Side-chain swaps in a minibinder for a putative acetyltransferase

The starting design is a 72-residue helical minibinder that lies against a putative acetyltransferase from Pseudomonadota, mainly through its first and third helices. Every structure and outcome here comes from computer predictions of the complex, not from measurement.

Target sequence: MTITLRHETPQDIDTIESVTASAFLNAEHTDHNEHLIVNALRNAGALTLSLVALDAQRIVGHASISSVIISSGDSGWYGLAPVSVVPDYQGRGIGSALVEQILSELKSLDAAGCVVLGDPAFYGRFGFVADDSLVLPGVPAEYFQALAFKGRVPVGDVEFHPAFSATN

Starting binder: NNSGLPVGESAPFKRSQRLMEELYRARMQGGSEELKERLLRQMEEVDKELSDDDREVIKYQYRAMQAMLQPH

A model of the two together, with the target as the first chain:
Amino acid sequence: MTITLRHETPQDIDTIESVTASAFLNAEHTDHNEHLIVNALRNAGALTLSLVALDAQRIVGHASISSVIISSGDSGWYGLAPVSVVPDYQGRGIGSALVEQILSELKSLDAAGCVVLGDPAFYGRFGFVADDSLVLPGVPAEYFQALAFKGRVPVGDVEFHPAFSATN
Amino acid sequence: NNSGLPVGESAPFKRSQRLMEELYRARMQGGSEELKERLLRQMEEVDKELSDDDREVIKYQYRAMQAMLQPH
Repeated sequence: MTITLRHETPQDIDTIESVTASAFLNAEHTDHNEHLIVNALRNAGALTLSLVALDAQRIVGHASISSVIISSGDSGWYGLAPVSVVPDYQGRGIGSALVEQILSELKSLDAAGCVVLGDPAFYGRFGFVADDSLVLPGVPAEYFQALAFKGRVPVGDVEFHPAFSATN
Repeated sequence: NNSGLPVGESAPFKRSQRLMEELYRARMQGGSEELKERLLRQMEEVDKELSDDDREVIKYQYRAMQAMLQPH
């Protein structure tokens, strides 16, 4: 099994939707709208990076990046969400490969940093650290993590793009 | 159930956020189904006290959190 990474193309849109829906299929107490978030970000021109992971010609994973607003006014910050790997391919390092590539591309875009909400045991390997200076309202501080590419993590509240409330 | 208070400042709003935090933590740490169901019921009760504007912010925050729960 050889995994390759590339940017999405217009021909991938329906498949990315299916991969996202599949990754969240068994998620508890969700509206199952996660696949709509990626579409809404794209339609708003807010999908800064969208990478697919392929096993041969089959898309098995996807990760997206959109800009976030920090109440401090600091610019150049991005949120990594959603990250999706189809169930059969989870636990094989595909999510790690997507994250590593995305962080490399963000640095090439001269980004100031990236935030993520998730498992510190997983994201800590890439240098993400929970930092009380940045707050995502409504989520536990120990799971909200930041990685600054330049300088220090800013102080403030973080707001993801409005598309994150997308519904049918 | 519209409130005259600024968005995000009511007691029910802050309670709803704390419940979302507890629910996220329970999901990440493998909490019992009973705990998760209790937290969801408490969130439903607090939702009745939210203004329309506060409810929309809570919905947004909850959906954003859900988009980040998937394993890699």

Binder helix 1 rests on the target around P140 and Y143, and helix 2 comes near target H29. Helix 3 runs past target L117, F160 and F164, and the tail reaches target V83 and Y123. Each candidate is compared with the current lead, initially the starting design. Swapped residues always belong to the binder, and their contact partners to the target.

1. Y24 rests on target L117, P140 and Y143, while R63 forms a salt bridge with D31. What happens with Y24->R and R63->A? The candidate comes out far behind in the prediction, with no reliable placement on the target. Losing the ring's packing, the salt bridge or both could be responsible.

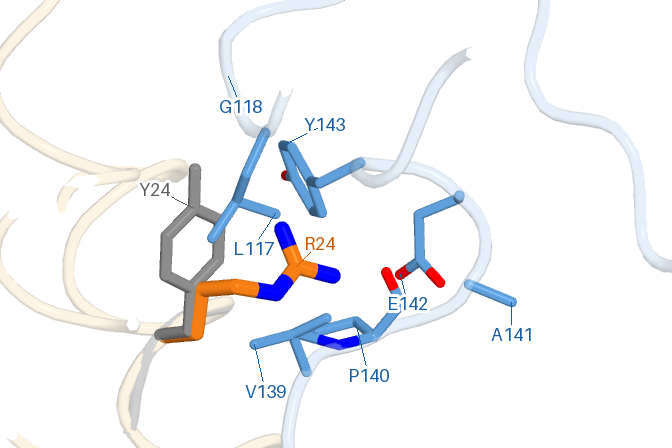
Y24->R, overlaid on the earlier pose near target L117, P140 and Y143, with the old side chain gray, the new one orange and target residues blue. Here and below, any dashes link polar atoms that lie close in one sampled model; some don't hold up in repeat predictions, and the text doesn't count them.

2. A64, in helix 3, only grazes target F164. How does A64->V fare? Predicted affinity rises, and this candidate becomes the current lead. Valine meets both F160 and F164, so its two extra methyl groups probably fill space beside these rings that alanine leaves empty.

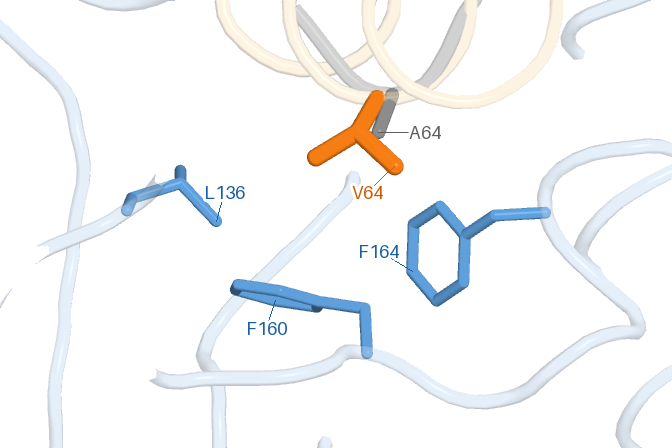
A64->V beside target L136, F160 and F164.

3. R25 touches target P140 and pairs with E142, and Q66 lies against T30. What do R25->N and Q66->R do? The predicted effect is strongly negative. N25 hydrogen-bonds to Y143 and R66 pairs with E34, but the E142 salt bridge disappears, as does binder R27's bond to the target E28 backbone. The new polar contacts apparently fail to compensate.

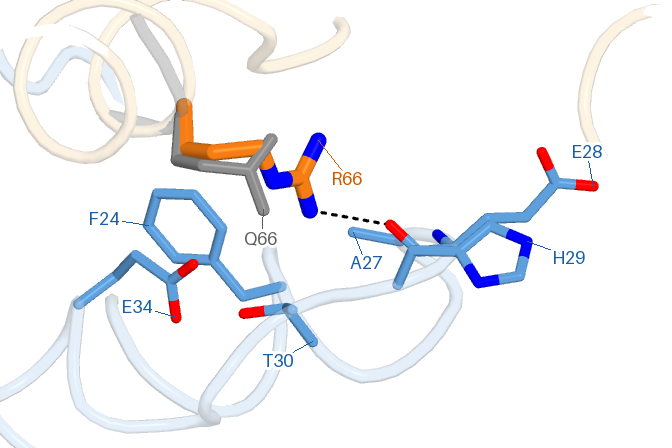
Q66->R near target T30 and E34.

4. Y62 hydrogen-bonds to the backbone of target H29. What follows from Y62->F? Predicted affinity is essentially unchanged, and the current lead stays. Phenylalanine lacks the hydroxyl and only brushes H29, suggesting that this bond contributes little.

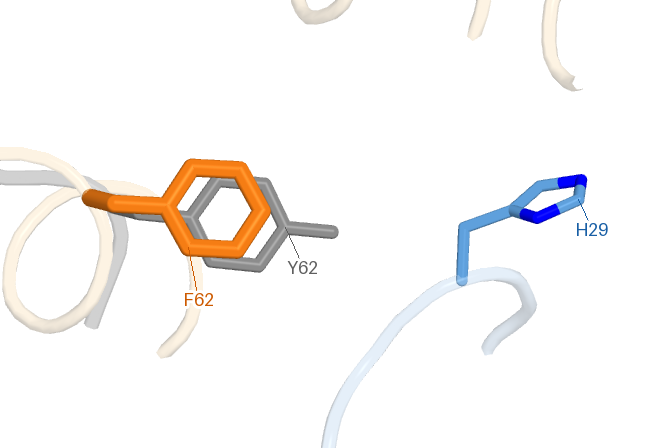
Y62->F beside target H29.

5. Y24 sits on target L117, P140 and Y143, Q29 hydrogen-bonds to Y143, and P71 touches Q90. How do Y24->E, Q29->A and P71->L perform together? The combination is computed to be very unfavorable. E24 keeps only P140, A29 loses the hydrogen bond, and L71 makes only glancing contacts. A carboxylate plausibly suits the nonpolar patch poorly, though all three swaps may contribute.

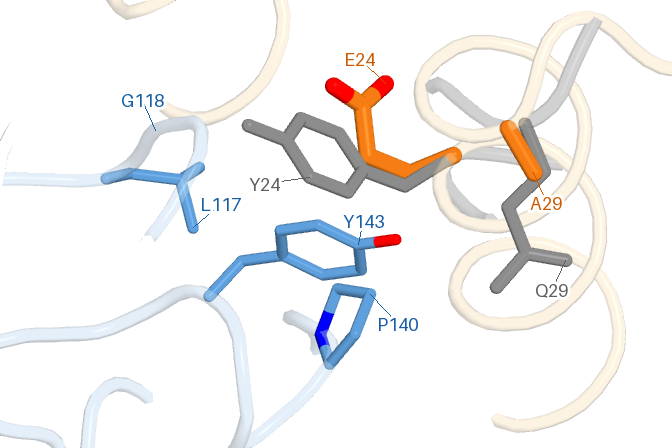
Y24->E and Q29->A near target L117, P140 and Y143.

6. M65 nestles against target L117 and V139. What is the effect of M65->L? This candidate comes out behind in the prediction. Leucine touches the same two residues, so the contacts do not explain the drop. Methionine's flexible, unbranched chain may simply fit better.

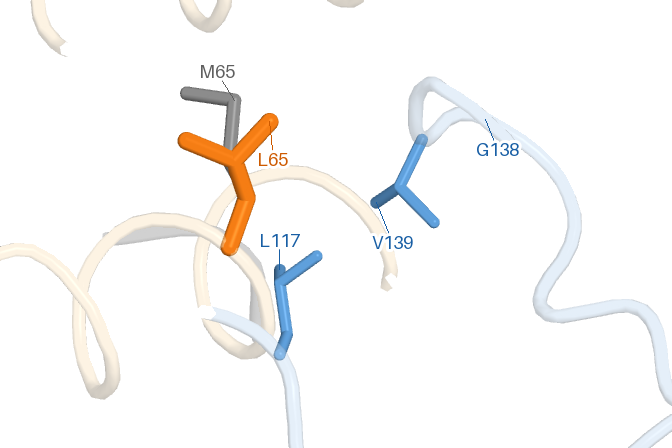
M65->L beside target L117 and V139.

7. Y24 covers target L117, P140 and Y143, while L40 and Y62 both contact H29. Where do Y24->R, L40->E and Y62->I leave the design? Predicted affinity falls sharply, and no dependable pose emerges. Arginine at 24, shared with candidate 1, is a suspect, although neither candidate isolates it.

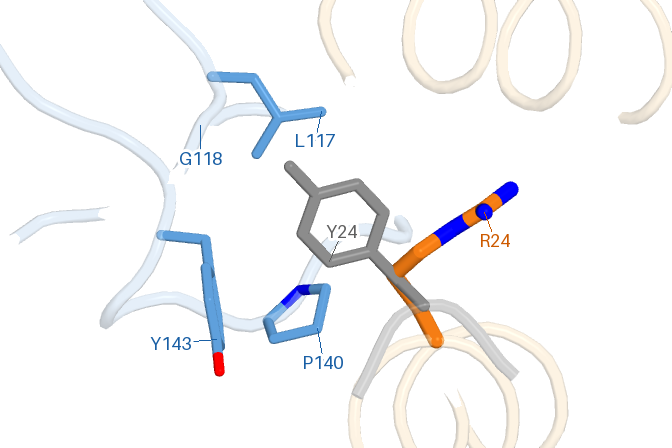
Y24->R with target L117, P140 and Y143.

8. R25 pairs with target E142, and Y62 bonds to the H29 backbone. What comes of R25->N with Y62->R? The predicted effect is negative. N25 retains only its P140 contact, and R62 finds no lasting partner. Since Y62's bond seems dispensable, the missing salt bridge is the likelier cause.

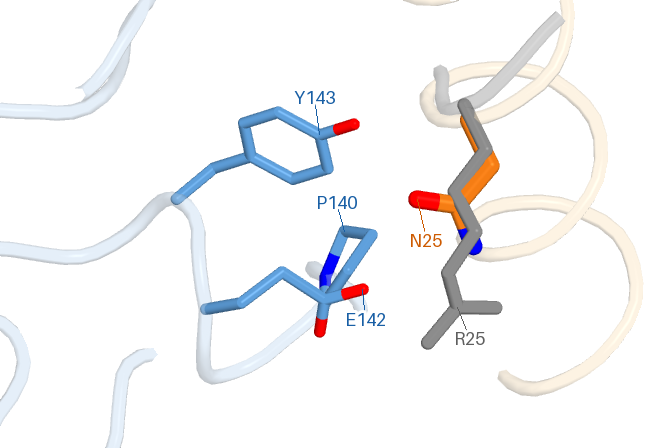
R25->N near target P140, E142 and Y143.

9. Q17 and Q61 lean on adjacent target loop residues, G138 and P137 respectively. How does the design respond to Q17->Y and Q61->G? It comes out far behind in the prediction, and its position becomes uncertain. Tyrosine might crowd the loop, or glycine might destabilize helix 3, but no contacts are available to decide.

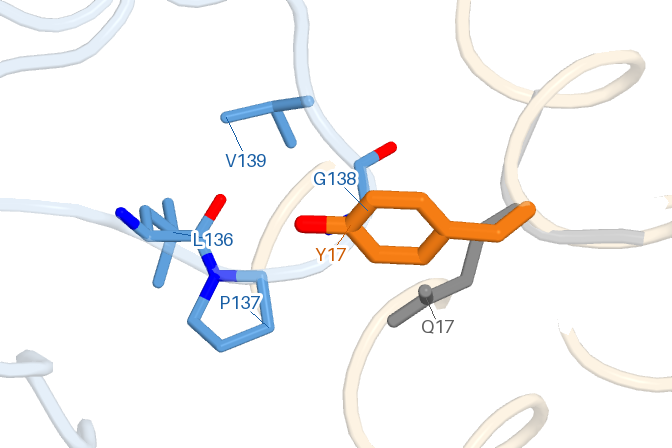
Q17->Y, overlaid on the earlier pose beside target P137 and G138.

10. E21 touches target V139 and P140, Y24 lies on L117, P140 and Y143, and R63 pairs with D31. What about E21->Q, Y24->H and R63->M? The set is computed to be highly unfavorable. Q21 and H24 keep their partners, whereas M63 touches N33 and S165 but loses the salt bridge and a bond to the A166 backbone. Those losses may matter, as may the smaller ring at 24.

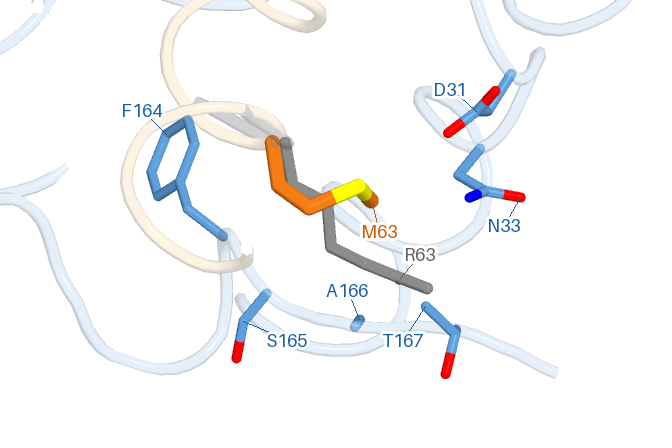
R63->M near target D31, N33 and S165.

11. Y60 and Y62 hydrogen-bond to the target backbone at F160 and H29 respectively. What changes with Y60->F and Y62->S? The predicted effect is about neutral, so neither is kept. Both bonds vanish, while F60 settles against H161, P162 and S165, and binder Q66 gains a bond to the target D31 backbone. Neither tyrosine appears essential.

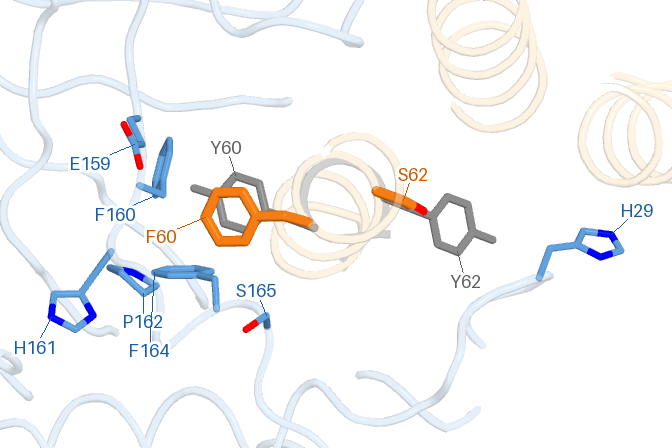
Y60->F and Y62->S with target H29, F160, P162 and S165.

12. Y62 bonds to target H29, A67 touches F164, and M68 sits on A81, L117 and F160. How do Y62->T, A67->M and M68->Y turn out? Predicted affinity falls. T62 loses contact, but M67 reaches E34, I37, A81 and P82, and Y68 bonds to the L80 backbone. Binder R63 and H72 each lose a packing contact, hinting that the added bulk disturbs the fit.

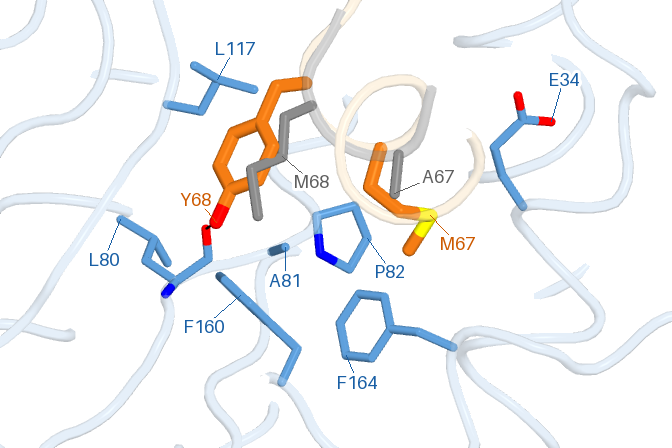
M68->Y and A67->M among target L80, A81, L117 and F164.

13. E33 lies near the like-charged target E28, Y60 bonds to the F160 backbone, and A67 touches F164. What results from E33->A, Y60->F and A67->Y? The candidate comes out behind in the prediction. A33 removes the like-charge pairing, F60 swaps its bond for more packing, and Y67 adds F24, E34, I37, A81 and P82 as neighbors. With Y60->F tolerated in candidate 11, crowding at 67 is a plausible cause.

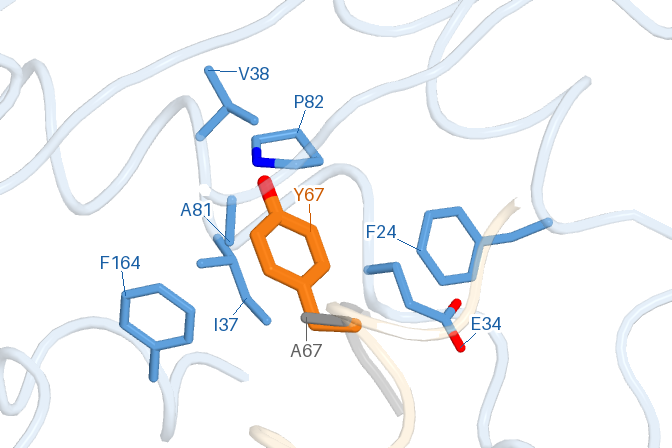
A67->Y among target F24, I37, P82 and F164.

14. L40 touches target H29, and in the tail P71 touches Q90 while H72 rests on V83, F122 and Y123. What do L40->V, P71->N and H72->Y bring? The predicted effect is positive, and all three enter the current lead. V40 keeps H29. N71 meets A23 and F24, and its backbone bonds to V85 and Q90, while Y72 adds V85 and G95. The tail probably seats better, since asparagine has the backbone NH that proline lacks and tyrosine covers more surface, but no single swap can be credited.

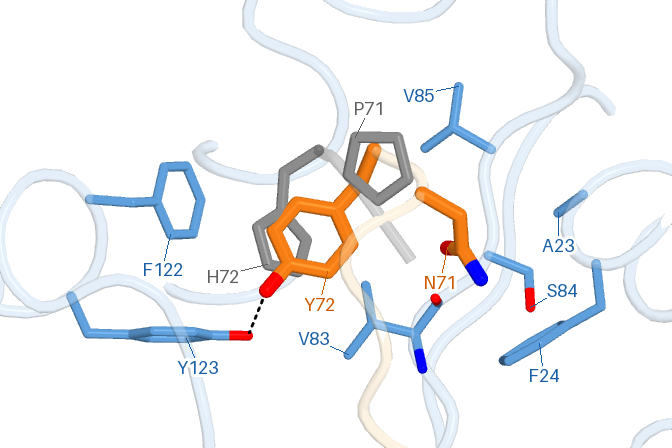
H72->Y and P71->N near target F24, V83, V85 and Y123.

15. R25 pairs with target E142, V40 touches H29, and N71 contacts A23, F24, V85 and Q90. How do R25->K, V40->A and N71->E compare? They are computed to be unfavorable. K25 keeps the charge yet misses the salt bridge, A40 hardly reaches H29, and E71 retains only Q90. Any of these losses could account for the decline.

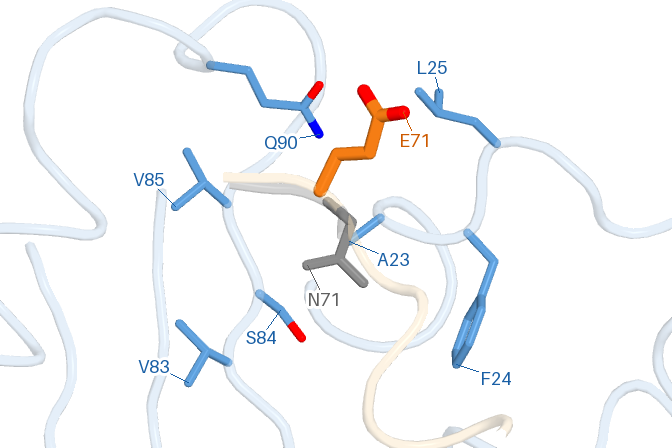
N71->E near target A23, F24, V85 and Q90.

16. E21 lies along target G138 to P140, V40 touches H29, and V64 meets L136, F160 and F164 in the current lead. What happens with E21->Q, V40->L and V64->I? Predicted affinity falls. Q21 adds a bond to the G138 backbone and L40 keeps H29, but I64 loses L136. Isoleucine may fit less neatly than valine, though the contacts settle little.

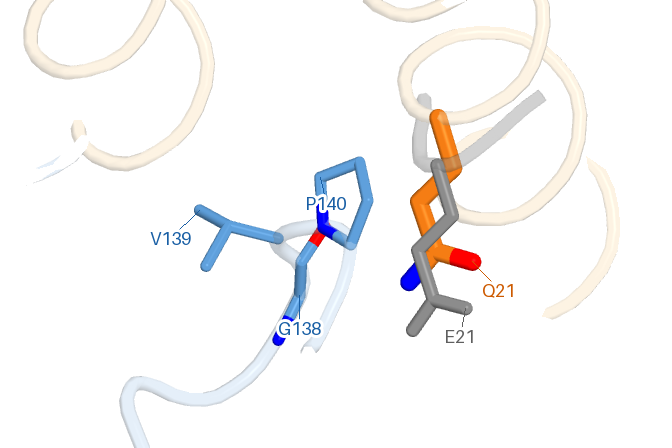
E21->Q beside target G138, V139 and P140.

17. R27 bonds to the backbone of target E28, E33 sits near that residue's charge, and E37 skims H29. What do R27->F, E33->P and E37->H do? Predicted affinity holds about level, and the current lead remains. F27 lies on L25, N26 and H29, H37 touches H29, and P33 has no steady partner. Binder N71 loses target A23, F24 and Q90, so gains and losses may cancel.

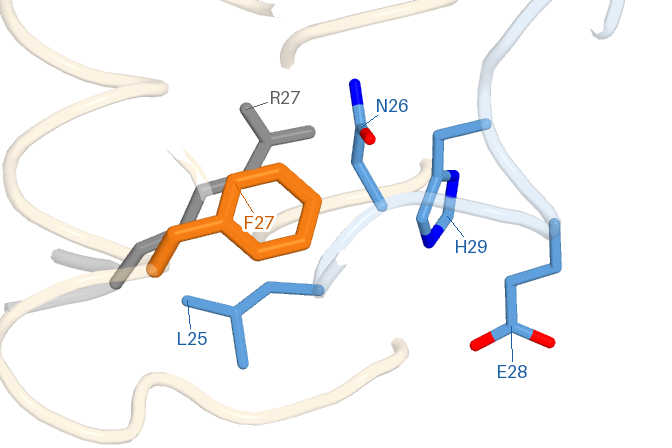
R27->F near target L25, N26, E28 and H29.

18. E21 rests on target G138 to P140, Y60 bonds to F160, and R63 holds D31 and the backbone of S165 and A166. How do E21->H, Y60->S and R63->Q fare? The predicted effect is heavily negative. H21 bonds to G138 and S60 to S165, but Q63 keeps only one backbone bond and no salt bridge. All three candidates lacking R63 fall far behind in the prediction, which implicates it without isolating it.

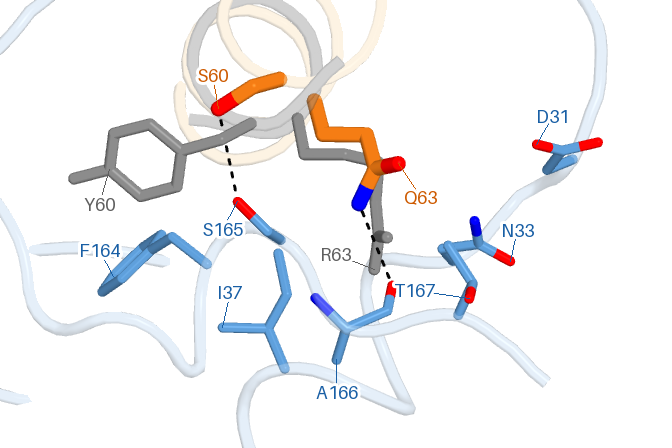
R63->Q and Y60->S near target D31, S165 and A166.

19. Y60 and Q66 bond to the target backbone at F160 and H29 respectively. What follows from Y60->H and Q66->M? The candidate comes out ahead in the prediction and becomes the current lead. H60 preserves the F160 bond, touches P162 and bonds to S165, while M66 gives up its bond and rests on T30. Histidine's compact polar ring may suit this spot, although methionine could share the credit.

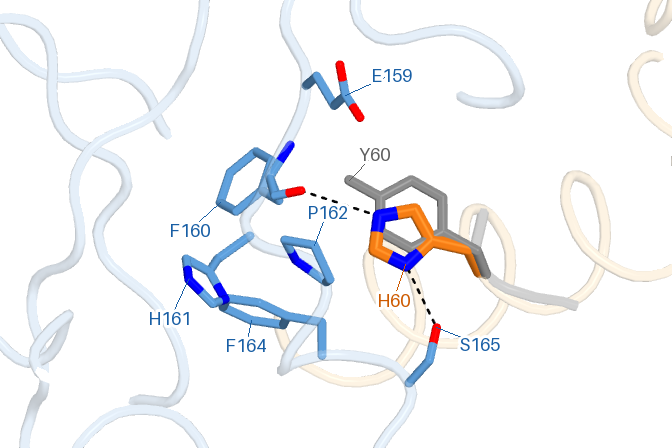
Y60->H beside target F160, P162 and S165.

Candidate 19 is the best design overall, with a confidently modeled interface and predicted affinity far above the start. It carries L40->V, Y60->H, A64->V, Q66->M, P71->N and H72->Y.

Final binder: NNSGLPVGESAPFKRSQRLMEELYRARMQGGSEELKERLVRQMEEVDKELSDDDREVIKHQYRVMMAMLQNY

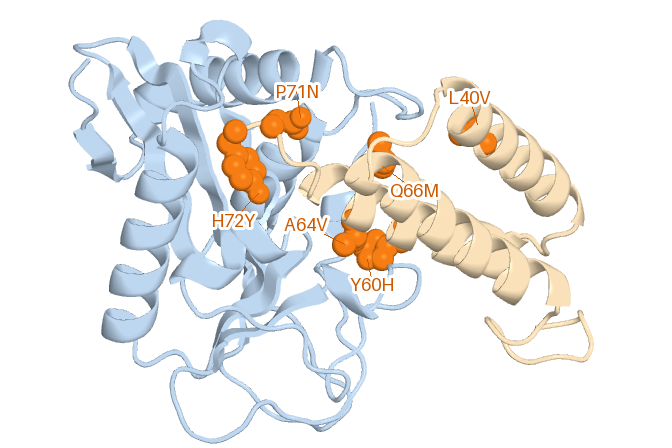
The final complex, with the target pale blue, the binder pale orange and side chains that differ from the start as orange spheres.

The predictions favor a binder with well-fitted nonpolar contacts: valine at 64 against target F160 and F164, and methionine at 65 against target L117 and V139. Single swaps support both choices.

Evidence from combined swaps favors tyrosine at 24 over target L117, P140 and Y143, and arginines at 25 and 63 facing target E142 and D31. It also supports histidine at 60 with methionine at 66, and a tail with N71 bonding through its backbone and Y72 against target V83, F122 and Y123. Position 62 appears tolerant.

The predictions argue against charge at 24, replacing either arginine, and extra bulk at 67, where more contacts come with lower predicted affinity.